Editing a minibinder against the Fe-S cluster assembly protein IscA

The target is the iron-binding protein IscA from Bacteroidota, or possibly one domain of it.

Target sequence: MKIRIKDNSVRFRLTQSEVRDLGGHGIITSFTEFTDRPFIYIVEKTNGETLTASFVENKIVMQMPEKMVQELVNTDRVGFDGEAGVVKLLIEKDFVCLDNSVEDQSDNFPNPNMTC

Starting binder sequence: NPSYRYDPLYIATIAAMGTPAMFRKALRLARAYIRRARGALSRGERRRLARAIRLIRLAIEQARREQGDTPEIEELLRRLREVEREFRELLRAQ

A model of the two together, with the target as the first chain:
Amino acid sequence: MKIRIKDNSVRFRLTQSEVRDLGGHGIITSFTEFTDRPFIYIVEKTNGETLTASFVENKIVMQMPEKMVQELVNTDRVGFDGEAGVVKLLIEKDFVCLDNSVEDQSDNFPNPNMTC
Amino acid sequence: NPSYRYDPLYIATIAAMGTPAMFRKALRLARAYIRRARGALSRGERRRLARAIRLIRLAIEQARREQGDTPEIEELLRRLREVEREFRELLRAQ
């Protein structure tokens, strides 16, 4: 699972299996192995109406409404946006990208534009 | 219907909750996953399980730094070493 943070903008990208696992388990977790503590980023399904997020201690948790999760799983919908106060949120499918030569993209979504 | 209701990434999520009860649950699920694998794991399965076990270690070590070497932390680390050993044995057998 990818996370991109730029100032007050947070973007999650999910591969095919990660979208399936979110739909099947209602949650998907990844982390970065910093020595003192892991940096944890989570997408969890909720009963809410909007895409929201929290940052508590070492965890970023994106709360994704069940309806949005089901649409992401069952359709060609690319992604969704939302807000956590001034923080802009984006969650989307991780499409194959020609200019990403160092990453294993075998589980990425086919990309008709081939750009990111 | 997957025979593994507790995917390795879900095991990592349980460990991320950061309580002793959740650490014990994550370790139990990881051990059960290793023992049920019996055959070859896919490259993706091996990577995901390795990362889940790694997160369990990082989370328990964080708890130890915050709480010290309590009997409960020492027990969790002992169980973790057993799970790590079983995982290495599983990989060597493939």
């Amino acid at each position: 699972m990818k996370i991109r943070i730029k100032d007050n903008s947070v973007r999650f990208r999910l591969t095919q299996s990660e979208v399936r696992d979110l739909g099947g388990h209602g949650i998907i977790t990844s982390f970065t192995e910093f020595t003192d503590r892991p940096f944890i980023y989570i997408v969890e399904k909720t009963n809410g109406e909007t895409l929201t997020a929290s940052f508590v201690e070492n965890k970023i948790v994106m709360q994704m409404p069940e309806k949005m999760v089901q649409e992401l799983v069952n359709t060609d919908r690319v992604g969704f946006d939302g807000e956590a106060g001034v923080v802009k949120l984006l969650i989307e499918k991780d499409f194959v990208c020609l200019d990403n030569s160092v990453e294993d993209q075998s589980d990425n979504f086919p990309n008709p534009n081939m750009t990111c | 219907n997957p025979s593994y209701r507790y995917d390795p990434l879900y095991i990592a999520t349980i460990a991320a909750m950061g309580t002793p009860a959740m650490f014990r649950k994550a370790l139990r699920l990881a051990r059960a996953y290793i023992r049920r694998a019996r055959g070859a794991l896919s490259r993706g399965e091996r990577r995901r399980l390795a990362r889940a076990i790694r997160l369990i270690r990082l989370a328990i070590e964080q708890a130890r730094r915050e709480q010290g070497d309590t009997p409960e932390i020492e027990e969790l680390l002992r169980r973790l070493r057993e799970v790590e050993r079983e995982f290495r044995e599983l990989l060597r057998a493939q």

Every structure and binding outcome here is computed by a prediction model, and none is measured.

Trial 1 changes R to Q at loop position 5, A to R at position 16 in helix 1, and Q to R at position 62 in helix 3. The result scores below the parent sequence, meaning the best binder so far, which is replaced only when a trial scores above it. Neither version is placed reliably on the target, so contacts offer no explanation.

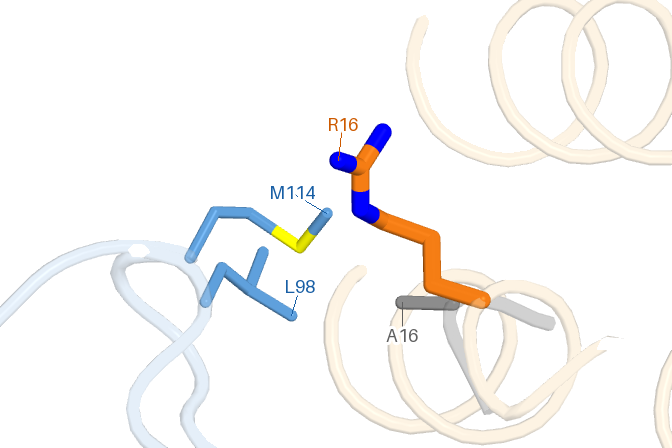
A to R at position 16 near target L98 and M114, with the old binder overlaid on the new pose; old side chains are gray, new ones orange and target residues blue. Throughout, dashed lines are the polar contacts of just the one model drawn; the text goes by what most predictions agree on, which may be fewer bonds.

Trial 2, R to H at position 65 in helix 3, is predicted to be harmless but no help. The histidine finds no lasting partner on the target, and the arginine stays.

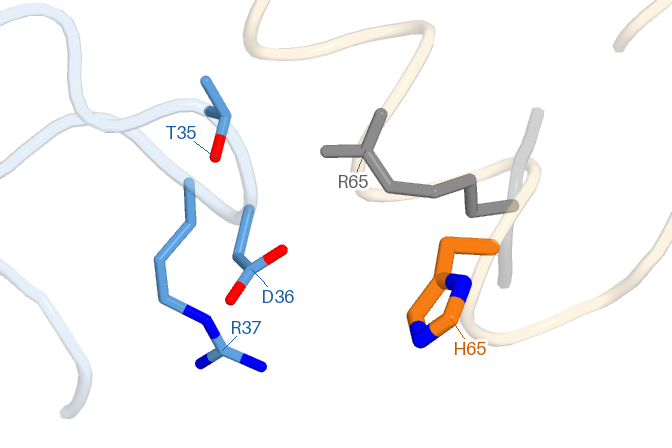
R to H at position 65, with target T35, D36 and R37.

Trial 3 combines D to L at loop position 7 with R to Y at position 54 and L to R at position 58, both in helix 3. Together they are predicted to impair binding. The binder's placement is uncertain, and no single edit can be blamed.

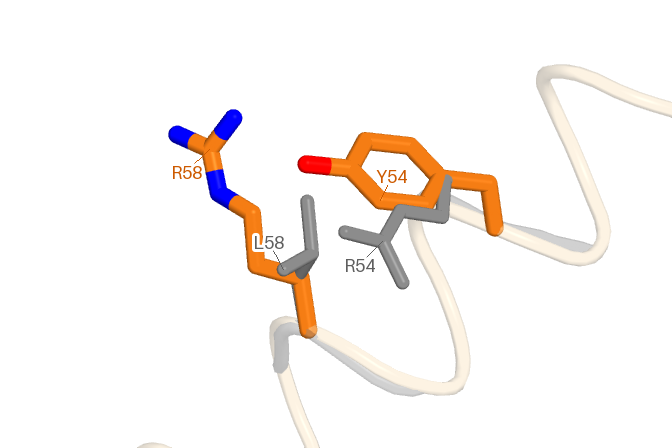
R to Y at position 54 and L to R at position 58, with the old binder overlaid.

Trial 4 makes T to A at position 13, I to L at position 56 and R to A at position 65, and scores about level with the parent sequence. On helix 1, binder A13 rests against target I27 and T29, while the two edited helix 3 residues make no consistent contact. None is kept.

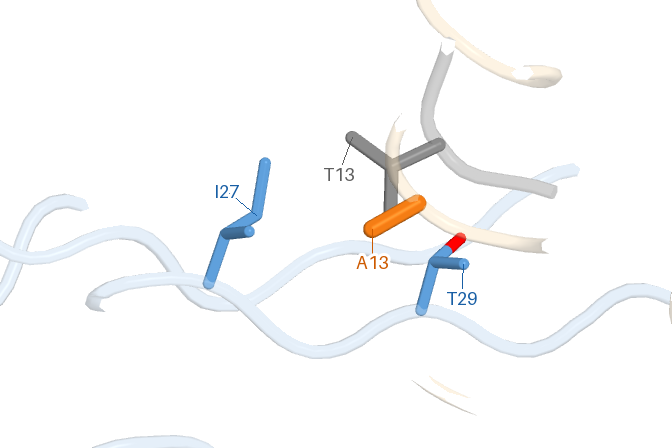
T to A at position 13, with target I27 and T29.

In trial 5, R to K at position 54 and Q to R at position 62 are predicted to be harmful. There is no dependable pose to interpret. Binder R62 has now appeared in two losing trials, though never alone.

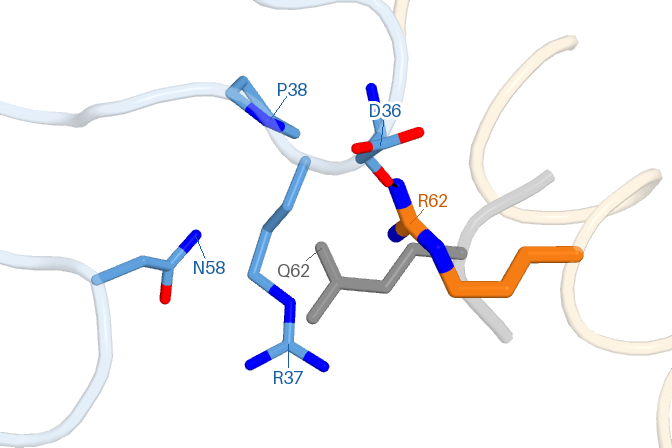
Q to R at position 62, with target D36, R37, P38 and N58.

Trial 6, L to K at position 55, scores below the parent sequence. Putting a charge in place of a hydrophobic side chain may cost helix 3 a packing surface, but the placement is too uncertain to confirm this.

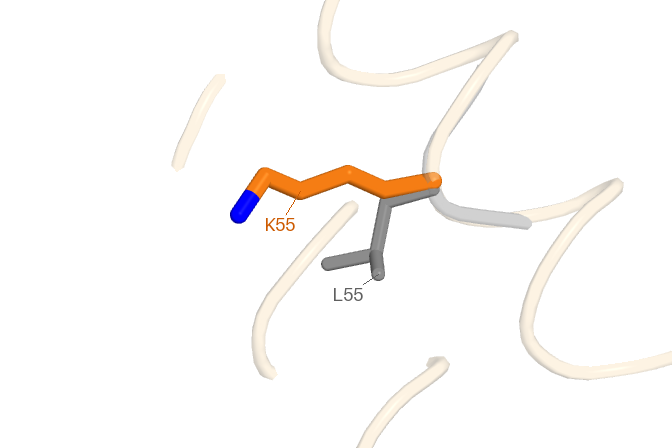
L to K at position 55, with the old binder overlaid.

Trial 7 changes T to S at position 13 and is predicted to improve binding. The previously unsettled binder now has a defined pose, with S13 lying against target I27 and hydrogen bonding to target T29. Serine keeps threonine's hydroxyl without its methyl group, so this strand may favor a very small hydrogen-bonding residue. That would also fit trial 4, where alanine offers no hydroxyl. S13 enters the parent sequence.

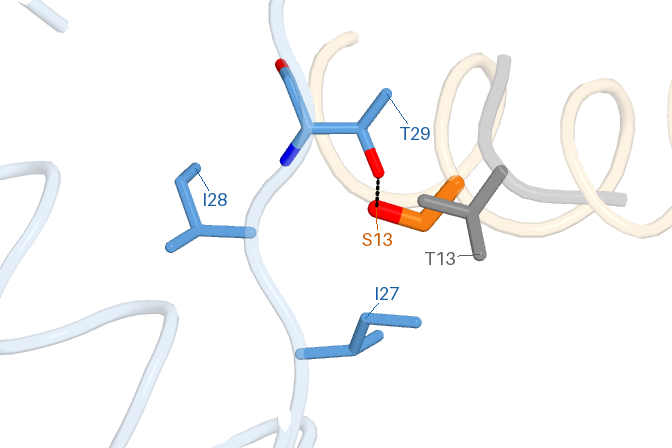
T to S at position 13, with target I27, I28 and T29.

Trial 8, L to P at position 58, scores about the same as the parent sequence and is not kept. Leucine touches target F31, E33 and P38, whereas proline, which tends to distort helices, reaches only P38. The pose shifts and binder R51 loses target F31 and E33. Gains elsewhere may compensate: binder M17 meets target I27 and I42, and binder R48 forms a salt bridge with target D21.

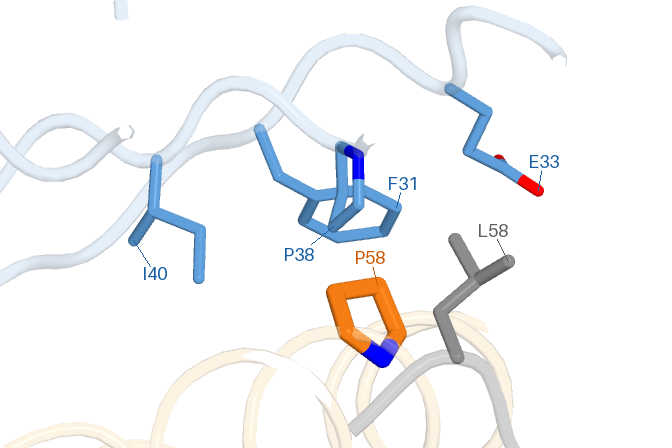
L to P at position 58, with target F31, E33, P38 and I40.

Trial 9 brings Y to P at position 4, Y to T at position 10 and A to S at position 16, and scores far below the parent sequence. Beforehand, binder Y10 covers target H25 and I27, and the backbone of binder A16 hydrogen bonds to target K59. Afterwards, no reliable pose remains. Losing the Y10 ring is a plausible cause, but the edits are not separated.

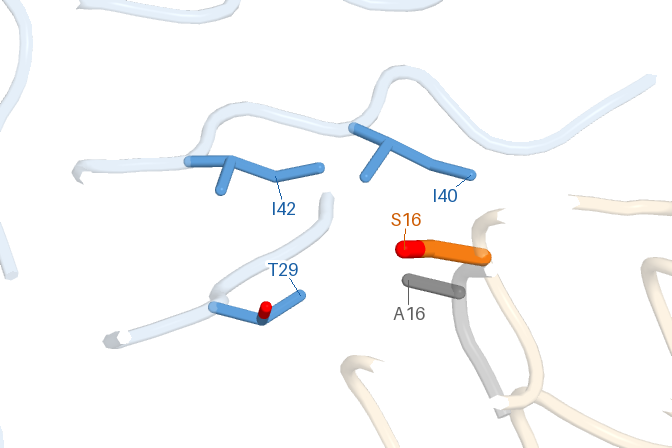
A to S at position 16, with target T29, I40 and I42.

Trial 10 pairs Q to E at position 62 with E to A at position 74, and is predicted to be helpful. Binder position 62 trades a hydrogen bond to target N58 for packing and a salt bridge with target R37, although binder R51 loses its bridge to target E33. Position 74, in helix 4, has no stable contact either way. The new charge pair is the likelier explanation, and both edits carry forward.

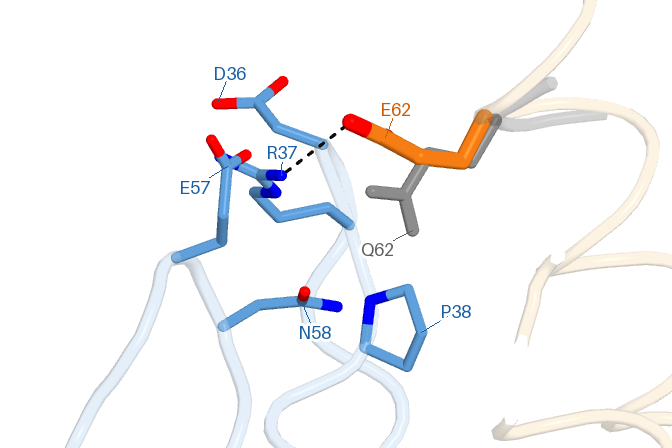
Q to E at position 62, with target R37, E57 and N58.

Trial 11 changes R to E at position 5, T to S at position 19 and M to Y at position 22. It scores above the parent sequence, and all three are kept. Binder loop residues E5 and S19 make no steady contact, and Y22 in helix 2 only grazes target E44. The benefit may be indirect: binder M17 gains target I27 and I42, binder R48 pairs with target D21, and binder D7 no longer sits near that same acidic residue.

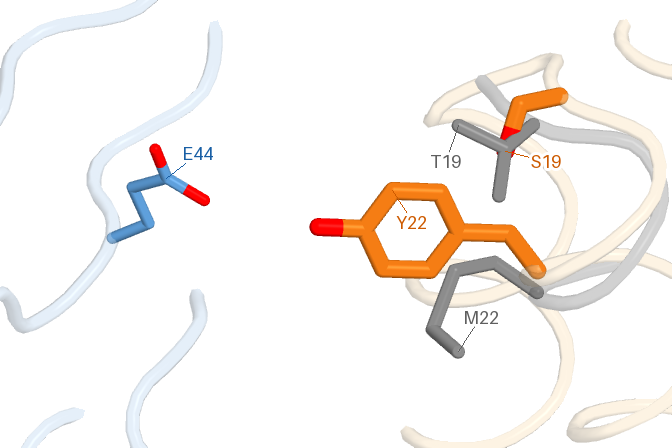
M to Y at position 22 and T to S at position 19, with target E44 and the old binder overlaid.

In trial 12, Y to P at position 4, S to T at position 13 and R to K at position 51 are predicted to impair binding severely. All three binder positions touch the target in the parent sequence: Y4 at G24 and H25, S13 at I27 and T29, and R51 at F31. The edited binder has no trustworthy placement, and any of the three could contribute.

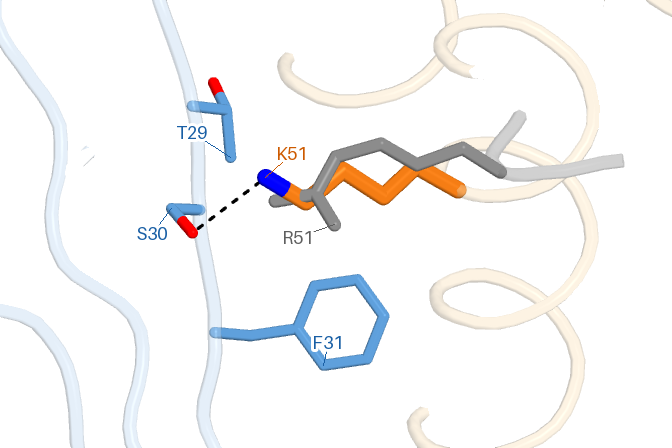
R to K at position 51, with target T29, S30 and F31.

Trial 13, E to Y at position 66 in helix 3, is predicted to improve binding, and Y66 joins the parent sequence. The glutamate forms salt bridges with target R37 and K59, while the tyrosine lies against R37. An aromatic ring can suit arginine's flat charged group. Still, several contacts disappear and binder E62 nears the like-charged target E57, so the contacts explain the gain poorly.

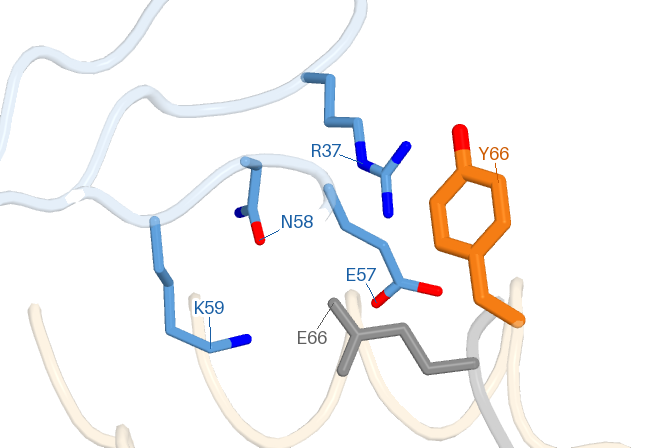
E to Y at position 66, with target R37, E57, N58 and K59.

Trial 14 makes A to S at position 16, E to R at position 62 and Y to E at position 66, and scores far below the parent sequence. The binder adopts a different pose, with its S16 on target P38 and its E66 out of steady contact. Binder R62 touches target D36 and R37, but cannot replace the salt bridge to R37. This suggests a preference for an acid at position 62, without isolating it.

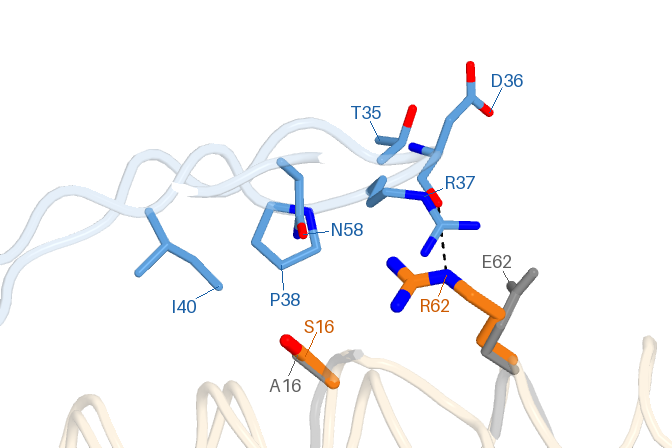
E to R at position 62 and A to S at position 16, with target D36, R37 and P38 and the old binder overlaid.

Trial 15, Y to S at position 4 with R to M at position 51, is predicted to be very harmful. Binder position 4 loses its packing against target G24 and H25 and its backbone hydrogen bond to H25. The pose shifts, and position 51 moves from target F31 to P38. Either loss could matter.

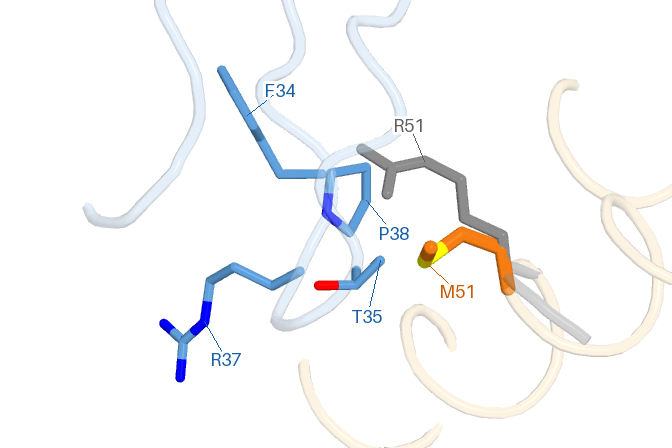
R to M at position 51, with target F34, T35, R37 and P38 and the old binder overlaid.

Trial 16 changes R to E at position 48 in helix 3 and scores far below the parent sequence. The salt bridge to target D21 vanishes, as expected when an acid replaces the positive partner. The binder also shifts, its R51 and R54 leaving target F31 and its L55 leaving target T29. One charge pair may therefore help position the whole helix.

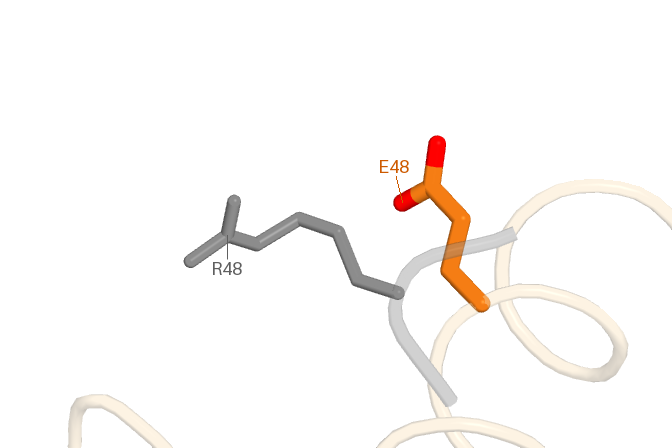
R to E at position 48, with the old binder overlaid.

Trial 17, S to T at position 13, is predicted to impair binding sharply. Threonine still touches target I27 and T29, but the hydrogen bond to T29 is gone. Its extra methyl group probably keeps the hydroxyl from lining up, in agreement with trial 7.

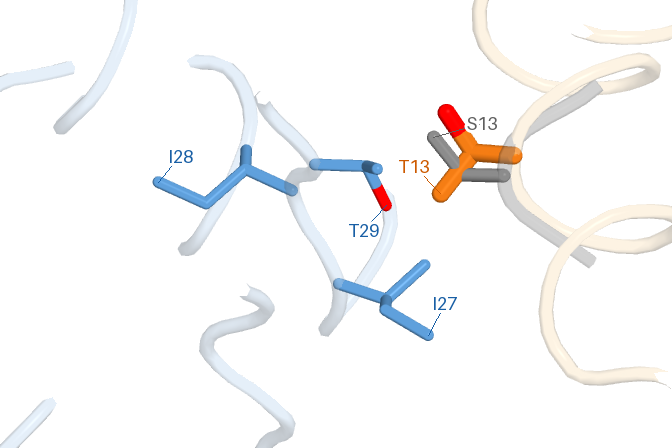
S to T at position 13, with target I27, I28 and T29.

In trial 18, R to D at position 51 scores far below the parent sequence. Arginine's long side chain reaches from helix 3 to the ring of target F31, while aspartate holds no contact. Lost reach and reversed charge may both contribute.

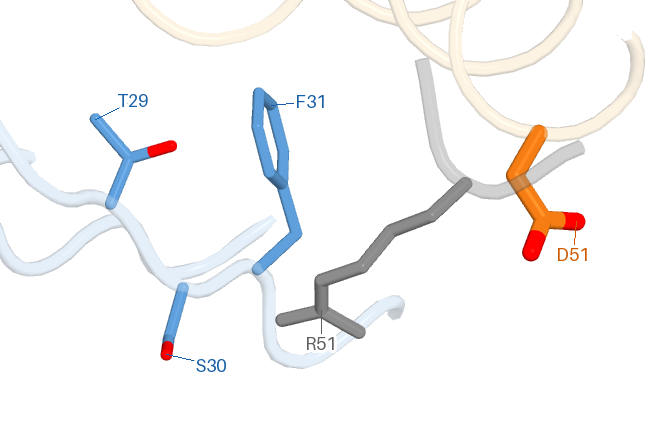
R to D at position 51, with target T29, S30 and F31.

Trial 19 changes L to R at position 58 and is predicted to be strongly harmful. Arginine keeps target P38 and hydrogen bonds to the backbone of target F34, but gives up leucine's contacts with F31 and E33. Binder R51 also leaves F31. New polar contacts, including a salt bridge from binder R57 to target E33, apparently cannot repay the lost packing.

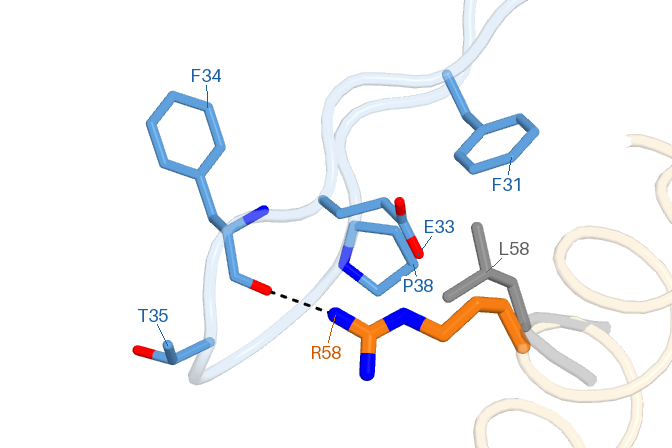
L to R at position 58, with target F31, E33, F34 and P38.

The best design overall comes from trial 13. It scores far above the start, has a confidently predicted interface, and carries the new residues E5, S13, S19, Y22, E62, Y66 and A74.

Final binder sequence: NPSYEYDPLYIASIAAMGSPAYFRKALRLARAYIRRARGALSRGERRRLARAIRLIRLAIEEARRYQGDTPEIAELLRRLREVEREFRELLRAQ

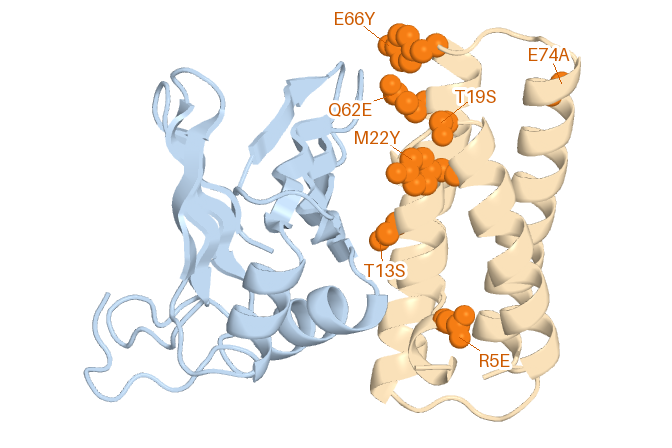
The final complex, with the target pale blue, the binder pale orange and side chains that differ from the start as orange spheres.

The predictions favor a binder that covers the target from G24 to F31. In the first loop and helix 1, this means aromatic Y4 and Y10 against target H25, hydrophobic M17 against target I27 and I42, and a small serine at position 13 hydrogen bonding to target T29. In helix 3, long R51 and R54 and nonpolar L55 and L58 surround target F31. On either side, positive R48 pairs with target D21, while negative E62 and aromatic Y66 meet target R37.

Single edits argue most clearly against threonine at binder position 13, acids at positions 48 and 51, and arginine at position 58, with a smaller penalty for lysine at position 55. The predictions also disfavor replacing Y4 or Y10 and placing arginine at position 62, although that evidence comes only from combined edits.